# Side-chain replacements in a minibinder against a DUF4253 domain-containing protein

The target was a DUF4253 domain-containing protein from *Nocardia otitidiscaviarum*.

Target sequence: MNLATALAAIDDALDRPFPKEKVDEGCFAADQSGPGCHLLDLACTDDCFDLDDDLEAYWAAQHRYDSDLADLQTALRERWGEGELLTLWGDSDLPPPVQVAEYAPVLRMIADYIPALRIWRRGERWIGVFVGQEDKELPLQLRVAVGLVSELP

Starting binder: MPFTPKQEEYIYKMMEFMYKKVVAYLEEYGEEALEQNKKDLASELFDEAWDDVKDEYEEDIEDSGADKEDIKEYLKTKIKQFILLLLKKR

Backbone model:
């Protein structure tokens, strides 16, 4: 991963205006933006994984993106401090298949498959980074989420 | 949590062990597993895989110098994400 390019993308995402309506690019792994949210790719794999046949490839990609995530979070800590851990699946460690309306739109989107993420508050916005795969038909992704601090739980 | 390179080596071996256990358990559970709430199933599968891996790697965890609870929390995040992906595939 090119760390400088990723940090520049993060800075751009923080400043990028939120659209008044959801922007649907009509493809998987595409950037998603809407009222009070950005959900943007920093990296993704080219293919979906067949977990019956591709488990080693899936594991290797997870390891690579976890390493990239760690490097990125280290850089963000140097810039902005430790941040805070936002737990989306609650203290019981149970995955929520559906979140009720109390989550901001971006958090509802990612809580389906992401248990927690580290976030940083930057003025009226927050930003977080994470690795995950939303569905078997989608690539593994390293993503940026941006939302409004006023909408944090 | 950052881990040292030695600790990461053990953690990745434990993760691979747990992946294999989760796949085997899910295959054993069959149609009954598909009827459970995915949230409860993921927790049950993680707990069973964790019980196996902690016993298998007890000395390695101690030799690594890592905090067992820190390892468990990291693995919980990764393994539960994997379980949910497997359940969506079905």
């Amino acid at each position: 991963m090119n760390l400088a390019t990723a940090l520049a993308a993060i800075d751009d995402a923080l400043d990028r205006p939120f659209p008044k309506e959801k922007v649907d690019e009509g493809c998987f792994a595409a950037d998603q933006s809407g009222p009070g949210c950005h959900l943007l790719d920093l990296a993704c794999t080219d293919d979906c994984f067949d977990l019956d046949d591709d488990l080693e490839a899936y594991w290797a990609a997870q390891h690579r993106y976890d390493s990239d995530l760690a490097d990125l979070q280290t850089a963000l800590r140097e810039r902005w401090g430790e941040g805070e851990l936002l737990t989306l699946w609650g203290d019981s460690d149970l995955p929520p298949p559906v979140q009720v309306a109390e989550y901001a739109p971006v958090l509802r989107m990612i809580a389906d498959y992401i248990p927690a993420l580290r976030i940083w508050r930057r003025g009226e916005r927050w930003i977080g980074v994470f690795v995950g795969q939303e569905d078997k038909e989608l690539p593994l992704q390293l993503r940026v989420a941006v939302g409004l601090v006023s909408e944090l739980p | 949590m950052p881990f040292t390179p030695k600790q990461e080596e053990y953690i990745y071996k434990m993760m691979e062990f747990m992946y294999k256990k989760v796949v085997a358990y899910l295959e054993e559970y069959g149609e009954e597993a598909l009827e459970q709430n995915k949230k409860d199933l993921a927790s049950e599968l993680f707990d069973e895989a964790w019980d196996d891996v902690k016993d298998e790697y007890e000395e390695d965890i101690e030799d690594s110098g890592a905090d067992k609870e820190d390892i468990k929390e990291y693995l919980k995040t990764k393994i539960k994400q994997f379980i949910l992906l497997l359940l969506k595939k079905r």

All structures and changes in binding reported here were computed, and none was measured.

## L84Y

In the L84Y variant, the binder's predicted hold on the target was stronger than in the starting design. Like the leucine, Tyr84 in binder helix 4 lay against target Trp89 and Pro95, where an aromatic ring may fit better. The pose also shifted, and binder Lys88 gained a salt bridge to target Asp135. This variant became the parent, the best design so far and the basis for subsequent replacements.

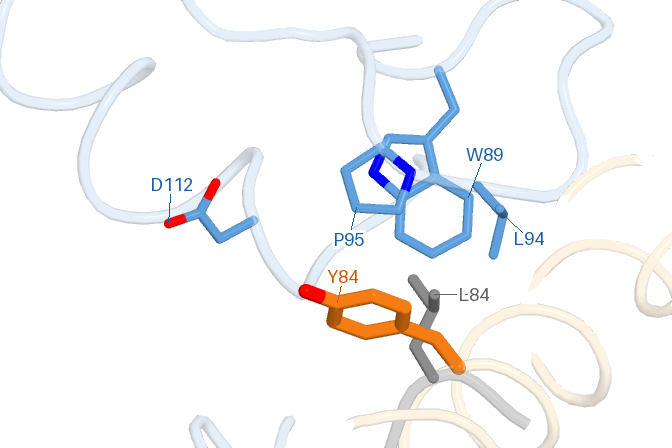
L84Y near target Trp89 and Pro95, with the old side chain gray, the new one orange and target residues blue. These views use one predicted model apiece and draw its polar contacts as dashes; the text follows the consensus of the predictions, so the two can differ.

## K80R

K80R was predicted to preserve the parent's affinity. Both basic residues, in helix 4, contacted target Trp89, Asp93 and Pro115 and hydrogen-bonded to the Ser92 backbone, so they appeared interchangeable. Lys80 was kept.

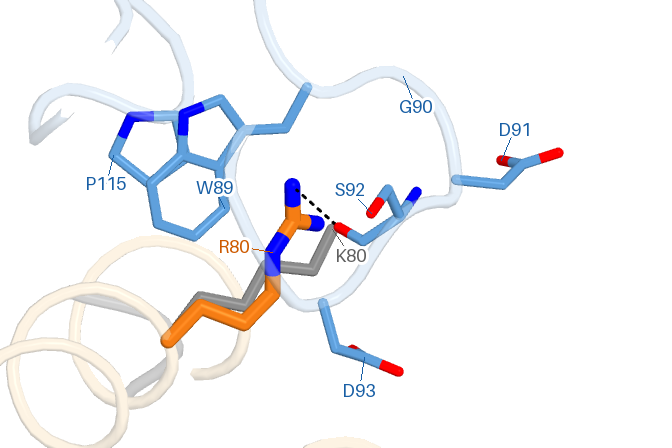
K80R with target Trp89, Ser92, Asp93 and Pro115.

## E16L/S43A/L85A

The modelled interaction between the target and the E16L/S43A/L85A variant suffered greatly, and no reliable pose emerged. In the parent, Glu16 (helix 1) had rested on target Trp59, Ser43 (helix 3) had hydrogen-bonded to Asp93, and Leu85 (helix 4) had contacted Gln133 and Asp135. With all three sites altered together, the loss could not be apportioned. The parent was retained.

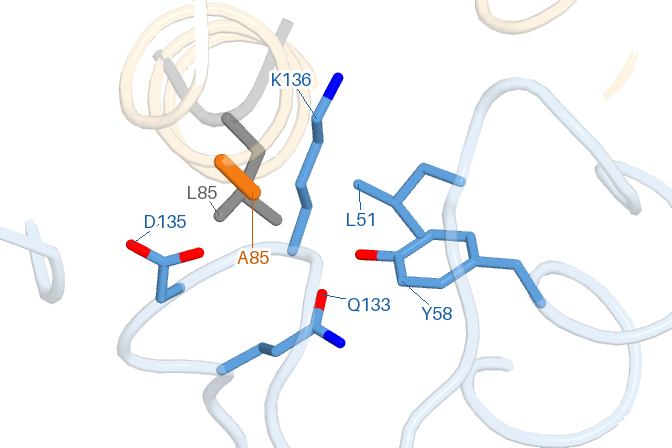
L85A with target Leu51, Tyr58, Gln133 and Asp135.

## A42M/L85F/L86F

A42M/L85F/L86F was predicted to render the binder far less potent at binding, and its placement on the target was uncertain. Ala42 in helix 3 had met target Leu94, while the helix 4 leucines had met Gln133 and Asp135 (Leu85) and Leu51 (Leu86). Each replacement added bulk, so crowding was a possible cause. None was adopted.

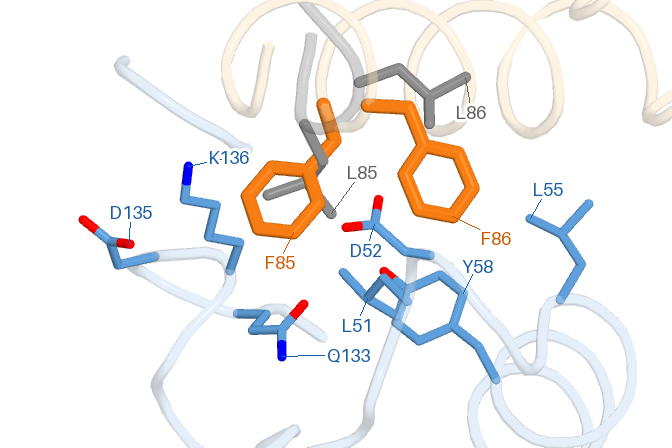
L85F/L86F with target Leu51, Leu55, Tyr58 and Gln133.

## M1A

M1A was evaluated for its effect on binding, and the prediction was neutral. The binder's N-terminal methionine had only grazed target Arg77 and Arg118, and alanine grazed Arg77, so there was apparently little to lose. Met1 was kept.

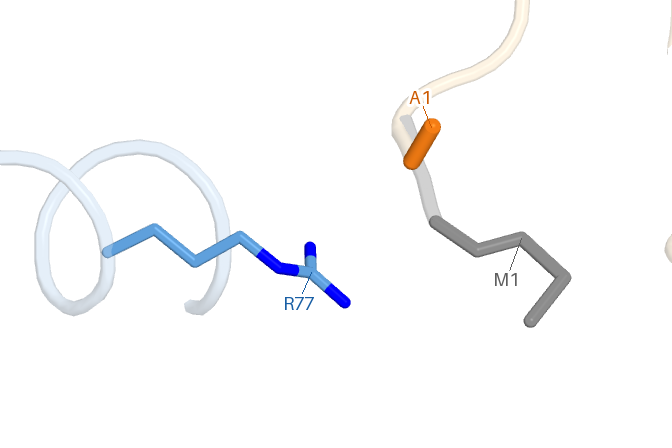
M1A near target Arg77, with the old binder superimposed on the new pose.

## L85A

Binding was modelled for L85A alone, which hurt it. Binder Leu85 had nestled against target Gln133 and Asp135, whereas alanine only brushed Leu51 and Lys136. The nearby Lys88 salt bridge to target Asp135 also disappeared. A methyl group was probably too small to fill this site. The decline was milder than for E16L/S43A/L85A, suggesting that the other replacements had contributed there. The parent was unchanged.

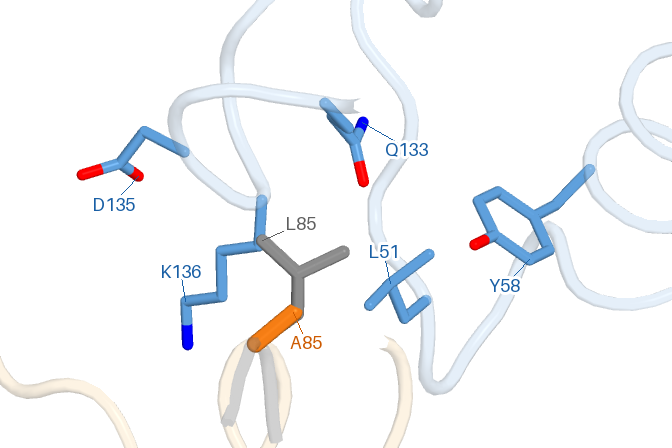
L85A with target Leu51, Gln133, Asp135 and Lys136.

## E8R/K39Y/T77I

In the E8R/K39Y/T77I variant, the computed hold on the target was stronger. Lys39 in helix 3 had scarcely reached target Ser92 and Leu94, whereas Tyr39 lay against Trp89 and Pro96 and hydrogen-bonded to Asp112. In helix 4, Ile77 met target Ala116, where threonine had met Pro115. Arg8 in helix 1, like the glutamate, remained marginal, near target Ala70.

Added nonpolar packing and a charge better suited to this acidic target were plausible explanations, but no replacement was tested alone. All three entered the new parent.

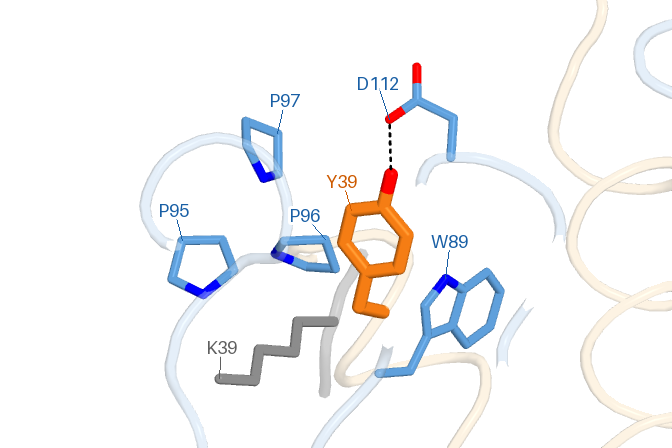
K39Y with target Trp89, Pro96 and Asp112, with the old binder superimposed on the new pose.

## M1Q

M1Q was predicted to leave affinity at about the level of the new parent. The binder's Met1 backbone had hydrogen-bonded to target Gln73, and Gln1 made no persistent contact. As with alanine, the terminal side chain appeared unimportant. Met1 remained.

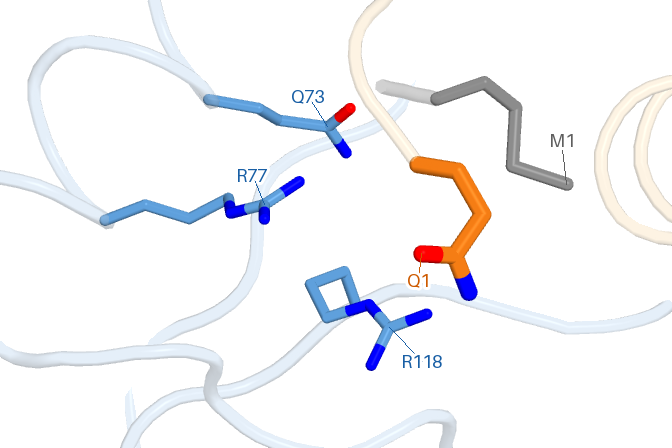
M1Q near target Gln73, Arg77 and Arg118.

## E16Q/D40S/Q81I

The predicted interaction between the target and the E16Q/D40S/Q81I variant suffered. Gln16 in helix 1 still touched target Trp59 but lacked the glutamate's hydrogen bond to His63. Ile81 in helix 4 still touched target Pro115, but its hydrocarbon side chain could not reproduce the glutamine's hydrogen bond to the Val131 backbone. Position 40 in helix 3 made no lasting contact in either form.

The pose moved, and binder Tyr39 lost its contacts with target Trp89 and Asp112. Either missing hydrogen bond at positions 16 and 81 could have contributed. The variant was set aside.

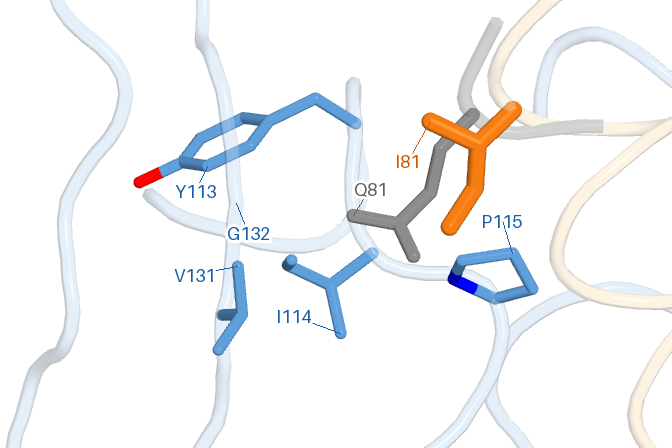
Q81I with target Pro115, Val131 and Gly132.

## L86I

L86I was expected to leave the binder about as potent at binding as the parent. Leu86 in helix 4 had rested against target Leu51, which isoleucine only skimmed. Close packing here seemed dispensable. Leu86 was retained.

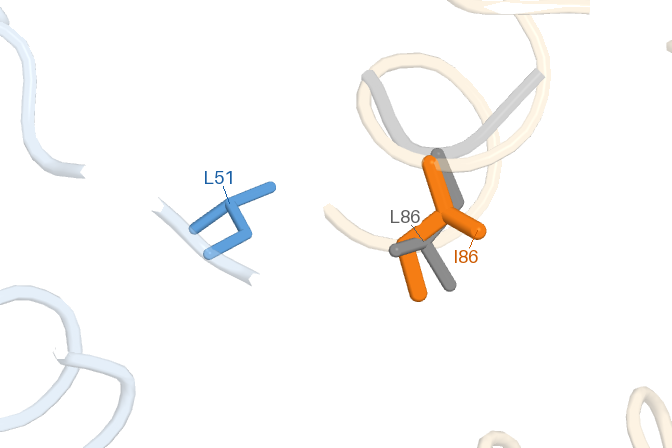
L86I beside target Leu51.

## L85N

L85N was evaluated for its effect on binding, and the prediction was unfavorable. In this parent, Leu85 contacted target Tyr58, Gln133 and Asp135. Asparagine exchanged that packing for hydrogen bonds to the backbone and side chain of Gln133. Because polar groups must shed water to form such bonds, these may not have repaid the lost nonpolar contact. The parent stood.

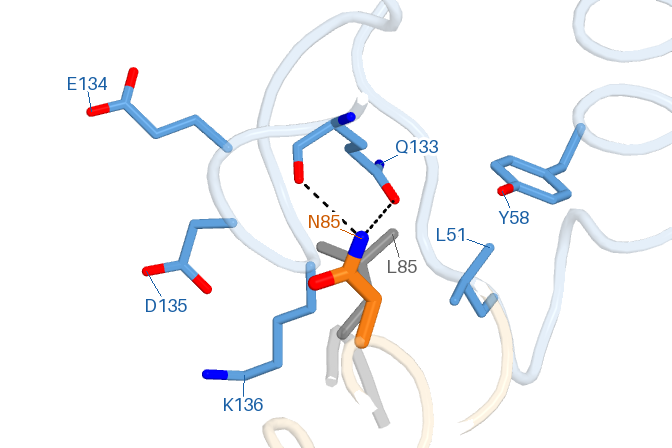
L85N with target Tyr58, Gln133 and Asp135.

## L85R

Binding was modelled for L85R, which weakened it. Arg85 contacted target Leu51 and hydrogen-bonded to Gln133 and the Phe49 backbone, but lost the leucine's packing against Tyr58 and Asp135 and formed no salt bridge. Together, alanine, asparagine and arginine suggested that the site preferred a medium-sized hydrophobic side chain despite its polar surroundings. Leu85 was kept.

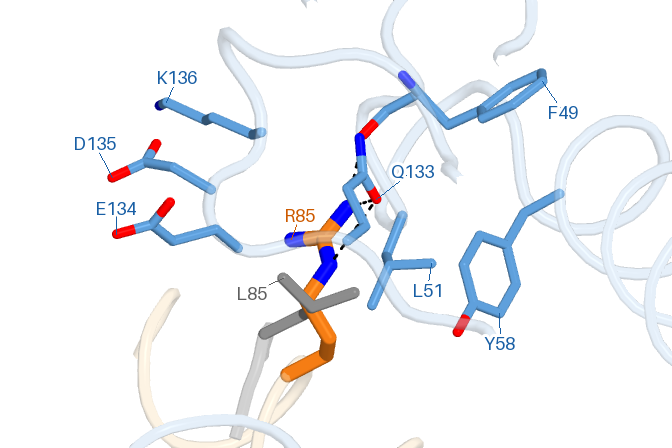
L85R with target Phe49, Leu51, Tyr58 and Gln133.

## R8F/K76R/F82W

In the R8F/K76R/F82W variant, the predicted hold on the target was essentially unchanged. Phe8 in helix 1 settled against target Asp66 and Ala70, where arginine had made little contact. In helix 4, Arg76 kept the lysine's salt bridge to target Asp91 and added one to Asp93. Trp82 contacted target Tyr58 and Trp59 and hydrogen-bonded to Tyr58, but gave up the phenylalanine's contacts with Leu51 and Leu55. Gains and losses may have cancelled, and the parent was retained.

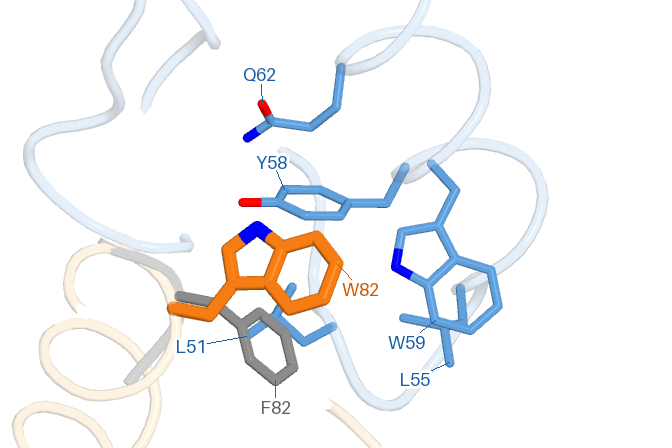
F82W with target Leu51, Leu55, Tyr58 and Trp59.

## K78N

K78N was predicted to reduce affinity relative to the parent. Lys78 in helix 4 had formed a salt bridge with target Asp66 and a hydrogen bond with Gln62. The shorter, uncharged asparagine hardly reached Asp66, and the pose shifted. Length and positive charge probably both mattered, and Lys78 was kept.

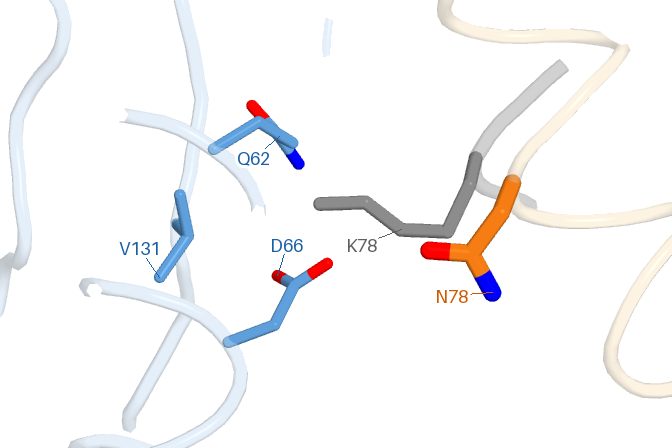
K78N with target Gln62 and Asp66.

## Y12F

The modelled interaction between the target and the Y12F variant benefited greatly. Tyr12 in helix 1 had lain against target His63 without a hydrogen bond, and Phe12 contacted both His63 and Asp66. Binder Arg8 gained a salt bridge to target Asp71, and Met15 and Tyr19 gained contacts with target Trp59 and Leu51, respectively, while Phe82 lost Leu51 and Leu55.

Removing an unpaired hydroxyl may have let helix 1 seat better, although the contacts did not fully explain the size of the gain. The replacement was adopted.

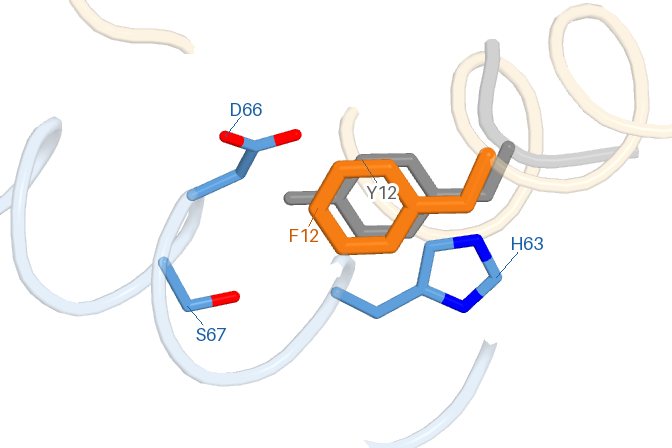
Y12F with target His63, Asp66 and Ser67.

## Resulting design and target preferences

The best design, E8R/Y12F/K39Y/T77I/L84Y, was predicted to bind far better than the starting binder, with a confidently modelled interface.

Final sequence: MPFTPKQREYIFKMMEFMYKKVVAYLEEYGEEALEQNKYDLASELFDEAWDDVKDEYEEDIEDSGADKEDIKEYLKIKIKQFIYLLLKKR

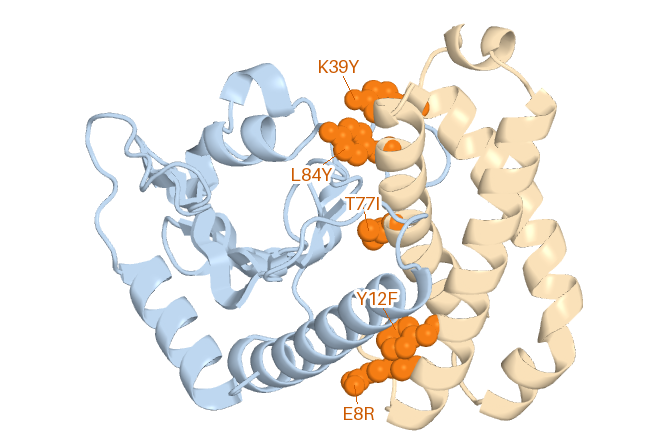
The final complex, with the target pale blue, the binder pale orange and side chains differing from the start shown as orange spheres.

Binder helices 1 and 4 carried most of the interface. The predictions favored phenylalanine over tyrosine at binder position 12, against target His63 and Asp66, beside a cluster of binder Met15, Tyr19 and Phe82 around target Trp59. They also favored tyrosine at 84 against target Trp89, leucine at 85 against Gln133 and Asp135, and a long, basic side chain at 78 for Asp66.

Arg8, Tyr39 and Ile77, facing target Asp71, Trp89 and Ala116, were supported only as a group. Glu16 and Gln81, hydrogen-bonded to target His63 and the Val131 backbone, appeared worth preserving, although neither was tested alone.

The predictions tolerated the changes tried at binder position 1, arginine at 80 and isoleucine at 86. They disfavored small, polar or charged replacements at 85, a short neutral residue at 78, and simultaneous enlargement of 42, 85 and 86.